Antibody variants against a polyketide cyclase/dehydrase

The surface that this antibody Fv covers on its target, a polyketide cyclase/dehydrase, joins a largely hydrophobic helical face to strands and loops rich in charged side chains. All structures and outcomes here are computed predictions, untested by experiment.

Target sequence: MEQATSQIPASPDAIRHALLDALSLPEWNEAFLSIDGPARPTVGTPYALRVRPGFTGTLVYTVIEPDRVEMEWDVPGFHETGSWTLGPTGRVTHAFAQTGPLATVLRPAYRGIAAVRLDRLANRLAQLTRAA

Starting design: VH: QVQLVQSGAEVKKPGASVKVSCKASGYIYPNDFINWVRQATGQGLEWMGWMLFALGITGYAQKFQGRVTMTRNTSISTAYMELSSLRSEDTAVYYCARAGYGITDPESGGMDVWGQGTTVTVSS VL: QSVLTQPPSVSAAPGQKVTISCSGSSSKSGRLYVYWYQQLPGTAPKLLIYSNNKRASGIPDRFSGSKSGTSATLGITGLQTGDEADYYCGTGEDSPDDAYVFGGGTKLTVL

Predicted starting complex, target first:
């Protein structure tokens, strides 16, 4: 299991909106090439996912709450469960765990990635603020 | 530093199969993919598919689905590409090429090491 | 299936600058990652540029890459006769059927 916490300079509502913008996840999660499905996520709805370098898979939101978003995704041989916990004033904790034979192969490449994902999320939110 | 050495030229009749080998000298990382790319004379590069070397997981180009099989023998660091039901249009140079795989790293995916190529000629 | 379009040929004199374009579908992500390959006559391709603008090991800085929207560009300055080759772009982005696709290639002639 990998975990990191970061202070993101954005409102908890803005952070939550970015996590729930399923169709834009590839903009800041580098593993994702594309995702397709409903613009507004609901718990249990499968999204069609393409993952680098060309795997086809599925992403599902499993928890959607004011201070917590969870999702899981898979490609052949790889399953990830992940959570995003939103504190007041933009403190975010991201944790994930991976299972399957492909996950075993990739484990060294995923060390420290929770912090990298938080940094990419912060950069995405900064980009959205400048555009507004 | 890894090098890829391919098997020698092949001459085949239409309807036959060909199996090209690609032996790595040096270290292959568990997350390395072996790609196969072909090129007919005077034509461009055509991607055929990839294989994750450690697990043998493959993805084939739609054009070759059903005719191509990619395998490996990890004990001798060798990848194989087999193309069946050969036609004259399959006459080409066939390359193997390595790309690293960092699922979160866009820098991986460039084919940074190439074999020397294997000429396959399909003629009656 | 995504198609990468390159001009079939370009030419310039020694010492000049040339650019080679590569256009494809990338509107969904905005994160098109393009790779450039050089193929000298009679040889295997060689990686020049990865991730749009990063030079592979040993590639001189007169080779450069850039991206704007759905288009990528390879730039070669200080052109030399040894740069005569075929140049290919490639990507794994925005291909619904295939994990990788090459452009059609561009023949560079140095006059």
């Amino acid at each position: 299991m990998e975990q990191a916490t970061s202070q993101i300079p954005a409102s908890p509502d803005a952070i939550r909106h970015a996590l729930l913008d399923a169709l834009s996840l590839p903009e800041w999660n580098e593993a994702f090439l594309s995702i397709d499905g409903p613009a507004r996520p609901t718990v249990g709805t499968p999204y069609a996912l393409r993952v680098r370098p060309g795997f086809t898979g599925t992403l599902v939101y499993t928890v959607i709450e004011p201070d917590r978003v969870e999702m899981e995704w898979d490609v052949p041989g790889f399953h990830e469960t992940g959570s995003w916990t939103l504190g007041p004033t933009g403190r975010v904790t991201h944790a994930f765990a991976q299972t399957g034979p492909l996950a075993t192969v990739l484990r060294p490449a995923y060390r420290g990635i929770a912090a990298v994902r938080l940094d990419r999320l912060a950069n995405r939110l900064a980009q959205l603020t400048r555009a507004a | 530093q890894v090098q890829l050495v391919q098997s020698g030229a092949e001459v085949k009749k239409p309807g036959a199969s060909v199996k090209v080998s690609c032996k790595a000298s040096g270290y292959i990382y568990p997350n390395d993919f072996i790609n196969w790319v072909r090129q007919a004379t005077g034509q461009g590069l055509e991607w055929m598919g990839w294989m994750l070397f450690a697990l043998g997981i493959t993805g084939y180009a739609q054009k070759f689905q059903g005719r191509v099989t990619m395998t490996r023998n990890t004990s001798i660091s060798t990848a194989y590409m087999e193309l069946s039901s050969l036609r004259s249009e399959d006459t080409a140079v066939y390359y193997c090429a390595r790309a690293g795989y960092g699922i979160t790293d866009p820098e991986s995916g460039g084919m940074d090491v190439w074999g020397q190529g294997t000429t396959v000629t399909v003629s009656s | 299936q995504s198609v990468l379009t390159q001009p079939p040929s370009v030419s310039a004199a020694p010492g000049q600058k040339v650019t080679i374009s590569c256009s494809g579908s990338s509107s969904k992500s905005g994160r098109l990652y393009v790779y450039w390959y050089q193929q000298l006559p009679g040889t295997a391709p060689k990686l020049l540029i990865y991730s749009n603008n990063k030079r592979a090991s040993g590639i001189p800085d007169r080779f450069s890459g850039s991206k704007s929207g759905t288009s990528a560009t390879l730039g070669i300055t200080g052109l030399q006769t040894g740069d005569e080759a075929d140049y290919y772009c490639g990507t794994g982005e925005d291909s619904p059927d295939d994990a990788y696709v090459f452009g059609g290639g561009t023949k560079l002639t140095v006059l």

Numbering is sequential along each chain. Antibody residues are marked VH or VL, and unmarked residues belong to the target.

Is the VH T104->K variant a poorer binder than the starting design? No, it is predicted to bind far better and becomes the best design so far. In CDR-H3, threonine lies against Y110 and I113, its backbone hydrogen-bonded to R120. Lysine instead touches I113 and V116 and hydrogen-bonds to the R111 backbone, probably because its long chain can carry an amine to that carbonyl. Elsewhere, VH gains contacts with V105 and loses those with P101 and E30.

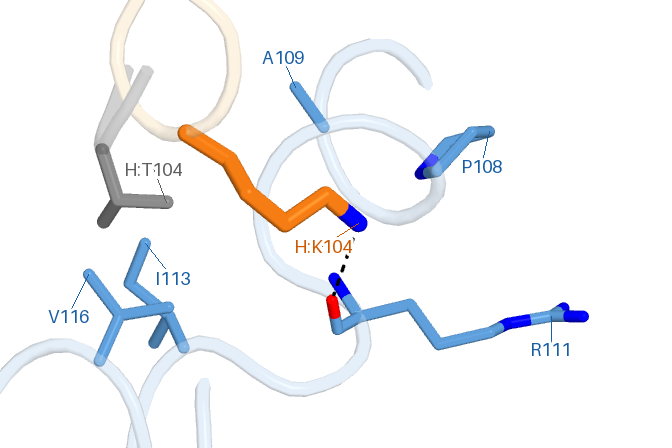
VH T104->K near R111, I113 and V116, with the old side chain in gray overlaid on the new pose, the new one in orange and target residues in blue. Each close-up shows one of several predicted models, with close polar atoms joined by dashes; the discussion ignores those that don't recur across predictions.

Does VL R31->Y bind less or more avidly than the best design so far? About equally, by prediction, so arginine stays. This CDR-L1 arginine touches E27 and hydrogen-bonds to the P26 and F32 backbones, but sits near the like-charged R52. Tyrosine meets W28 and R120 and hydrogen-bonds to N123, apparently an even trade.

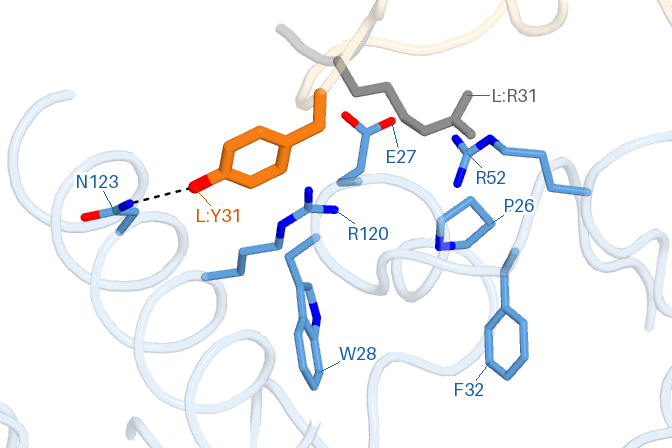
VL R31->Y among P26, E27, W28, F32, R52, R120 and N123.

Is VH K104->L a gain or a loss for binding? A large predicted loss, so lysine stays. Leucine leaves R111, I113 and V116 for a hydrophobic cluster of V51, W73, F78, L106 and Y110. These contacts seemingly cannot replace the lysine's hold, as leucine has no side-chain donor for R111.

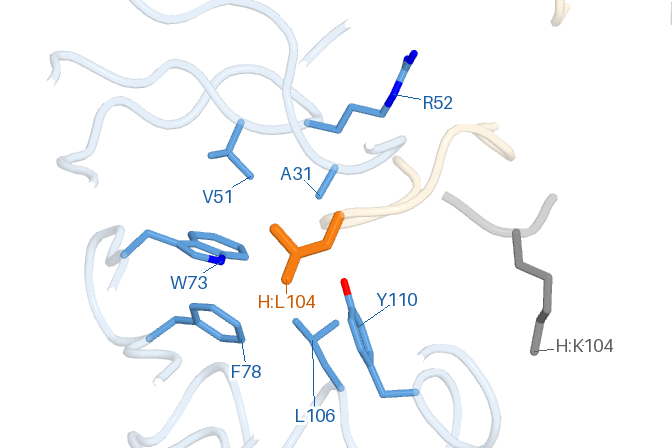
VH K104->L near V51, W73, F78, L106 and Y110, with the old binder overlaid on the new pose.

Would dropping VH I103->F from the panel mean missing a better binder? No, predicted binding declines, and isoleucine stays. Both CDR-H3 side chains touch E30, A31, Y110 and I113, but the ring exchanges A109 for R52, and VH K104 loses contact with I113. The added bulk may unsettle the loop.

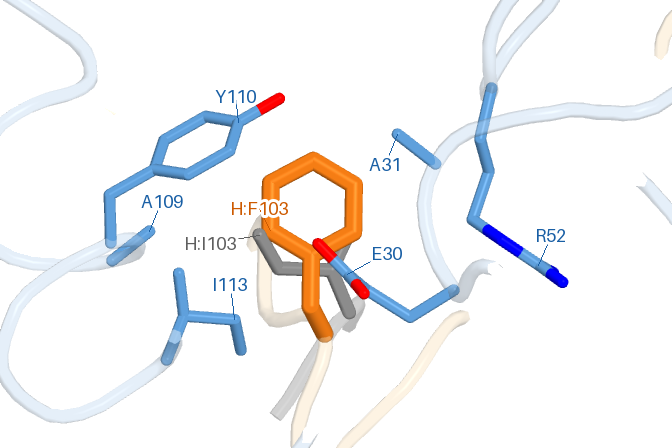
VH I103->F among E30, A31, R52, A109, Y110 and I113.

Is VL G92->E a poorer binder than the best design so far? No, it is predicted to bind better and is carried forward. Glycine in CDR-L3 only grazes L33, whereas glutamate forms a salt bridge with R52. That charge pairing plausibly accounts for the gain. Meanwhile, VL R31 loses its hydrogen bonds to P26 and F32 but also its unfavorable closeness to R52.

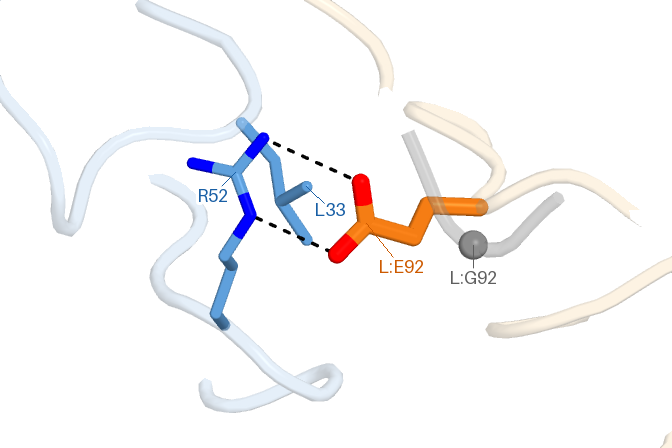
VL G92->E beside L33 and R52.

Does VH K104->I bind the target less or more avidly? Far less avidly in the model, so lysine remains. Its hydrogen bonds to the A109 and R111 backbones and its contacts with I113 and V116 give way to contact with Y110 alone. A short, branched hydrocarbon appears to lack both the reach and the polar tip.

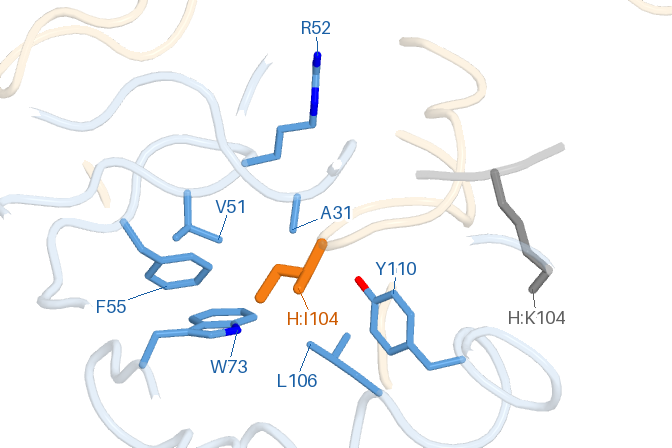
VH K104->I near V51, L106 and Y110, with the old binder overlaid on the new pose.

Would you call VL L32->H a gain or a loss? Neither, as predicted binding hardly moves, and leucine stays. This CDR-L1 leucine only brushes L33 and R52, and histidine only brushes L33, so there is probably little to win or lose.

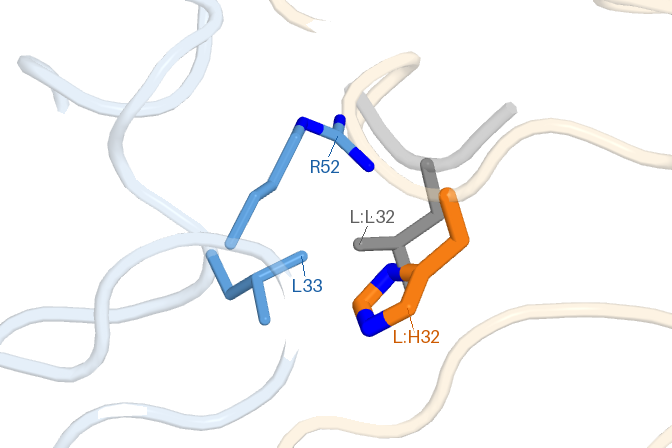
VL L32->H beside L33 and R52.

Would leaving out VL D94->T mean missing a better binder? No, it is expected to bind about the same, and aspartate stays. This CDR-L3 position exchanges a backbone hydrogen bond to R50 for contact with S34. The backbone of VL P96 takes up a bond to R50, which may compensate.

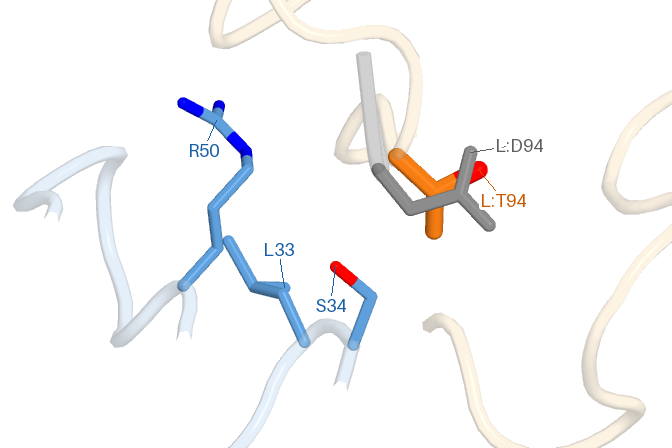
VL D94->T near L33, S34 and R50.

Is the variant combining VH N31->M and VL P96->N a poorer binder? No, it is predicted to bind better, and both substitutions are carried forward. In CDR-H1, methionine keeps asparagine's contacts with V105 and L106 and extends to P108 and A109, a nonpolar patch suited to its flexible chain. In CDR-L3, proline and asparagine alike only skim R50. The contacts point toward methionine, but neither substitution is tested alone, so neither can take the credit.

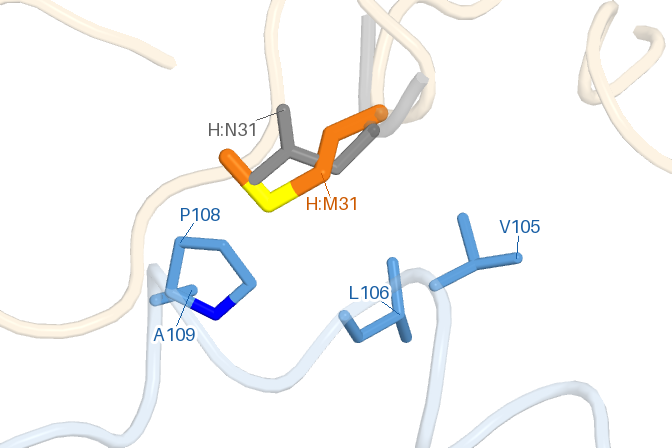
VH N31->M beside V105, L106, P108 and A109.

Does VH F33->E bind less or more avidly than the best design so far? Far less avidly, by prediction, so phenylalanine stays. Its CDR-H1 ring rests on P53 and F55. The glutamate variant cannot be placed reliably, leaving its contacts unknown, but a charge would probably suit that nonpolar patch poorly.

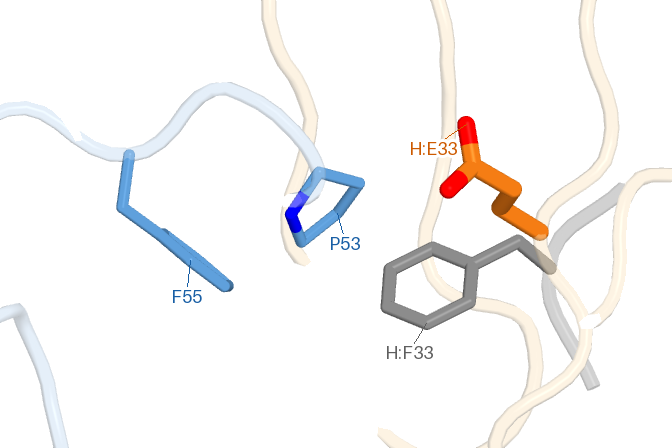
VH F33->E with P53 and F55.

Is VH F33->Y together with VH I103->V a gain or a loss? A large computed loss, and neither is kept. Tyrosine holds P53 but loses F55, while the shorter valine retains A31 and Y110 but exchanges I113 for A109. Either lost hydrophobic contact could matter, and the pair does not separate them.

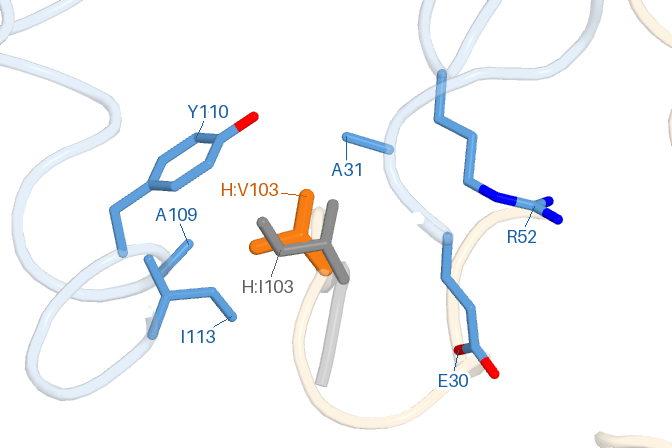
VH I103->V near A31, A109, Y110 and I113.

Would dropping the variant with VH L52->Y and VH I103->Y mean missing a better binder? No, predicted binding falls sharply, and both are set aside. The CDR-H2 leucine touches V105, and the isoleucine fits against A31, Y110 and I113. Larger rings may crowd these sites, but the variant has no trustworthy modelled arrangement, and neither substitution can be singled out.

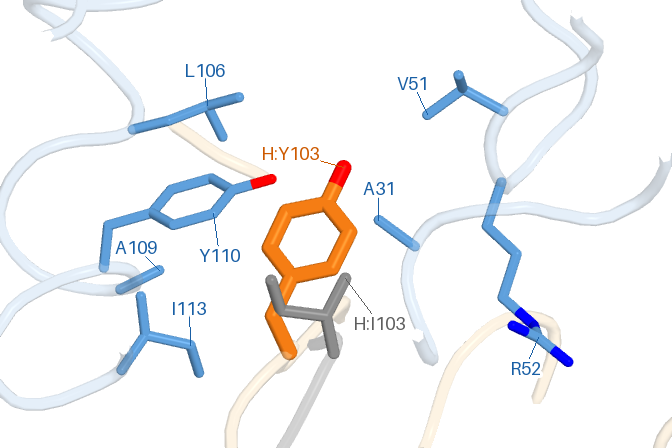
VH I103->Y with A31, R52, Y110 and I113.

Is VH F33->V a poorer binder than the best design so far? Yes, far poorer in the model, so phenylalanine remains. Valine keeps P53 but not F55. Although VH I57 now touches F55, that seemingly cannot replace a ring spanning both residues. VH Y101 also loses its hydrogen bond to Y110.

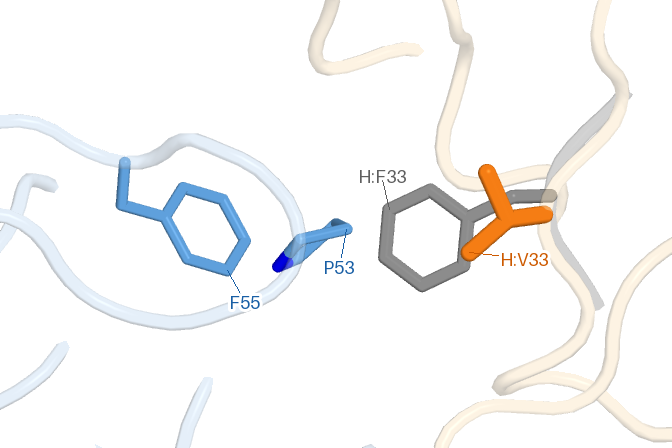
VH F33->V beside P53 and F55.

Does VH K104->Q bind less or more avidly? It is predicted to bind far less avidly, and lysine stays. Glutamine keeps I113 and hydrogen-bonds to R120, but gives up V116 and the R111 backbone. Polarity alone thus seems insufficient without lysine's length or positive charge.

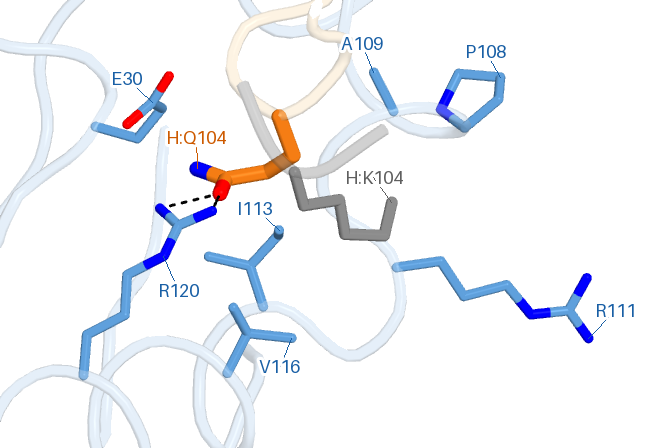
VH K104->Q among R111, I113, V116 and R120.

Is VL E92->D a gain or a loss for binding? A large predicted loss, so glutamate stays. Aspartate preserves the salt bridge with R52 but no longer nestles against L33 and R52. Elsewhere, VH L52 leaves V105 and VH I103 loses its backbone hydrogen bond to R120. Glutamate's extra methylene may let the charges pair without disturbing the rest of the interface.

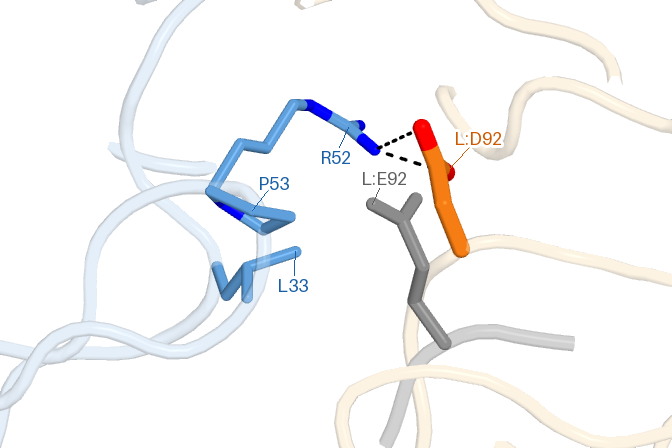
VL E92->D near L33, R52 and P53.

Would leaving out VH I103->R mean missing a better binder? No, computed binding declines steeply, and isoleucine stays. It sits against A31, Y110 and I113, with its backbone bonded to R120. The arginine variant's placement is too uncertain to give contacts, but a long cation probably fits badly in a nonpolar site beside a target arginine.

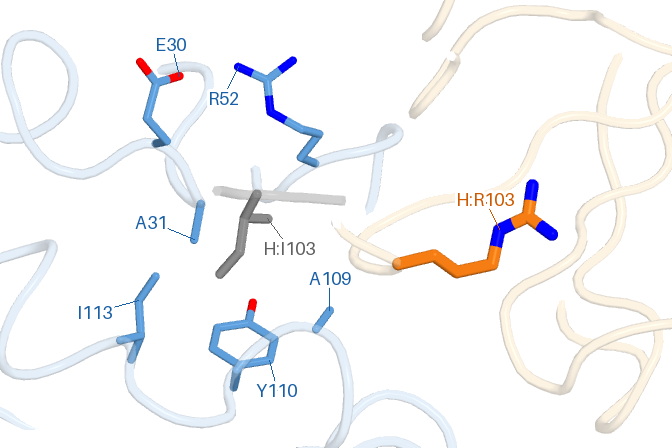
VH I103->R near A31, Y110 and I113, with the variant overlaid on the earlier design's pose.

The best design overall carries VH N31->M, VH T104->K, VL G92->E and VL P96->N. It is predicted to bind far better than the start, and its interface is modelled with confidence.

Final design: VH: QVQLVQSGAEVKKPGASVKVSCKASGYIYPMDFINWVRQATGQGLEWMGWMLFALGITGYAQKFQGRVTMTRNTSISTAYMELSSLRSEDTAVYYCARAGYGIKDPESGGMDVWGQGTTVTVSS VL: QSVLTQPPSVSAAPGQKVTISCSGSSSKSGRLYVYWYQQLPGTAPKLLIYSNNKRASGIPDRFSGSKSGTSATLGITGLQTGDEADYYCGTEEDSNDDAYVFGGGTKLTVL

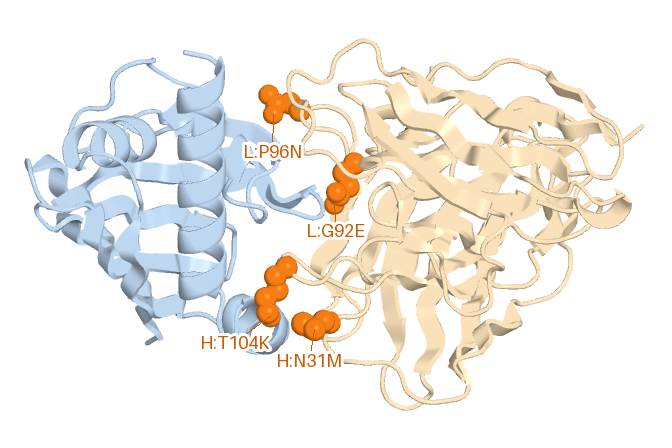
The whole final complex, with the target in pale blue, the binder in pale orange and side chains that differ from the start as orange spheres.

Against this target, the predictions favor lysine at VH 104 to reach the R111 backbone, isoleucine at VH 103 against A31, Y110 and I113, phenylalanine at VH 33 across P53 and F55, and glutamate at VL 92 to pair with R52. Methionine at VH 31 covers the hydrophobic helix, though it is favored only in company with VL N96. VH W50, VH Y101 and VL Y33 supply aromatic contacts and hydrogen bonds, but no variant tests them. VL 31, 32 and 94 each tolerate the one alternative tried.

The predictions disfavor leucine, isoleucine, glutamine or threonine at VH 104, phenylalanine or arginine at VH 103, a small or acidic residue at VH 33, and a shorter acid at VL 92. At these positions, length and shape appear to matter as much as chemical class.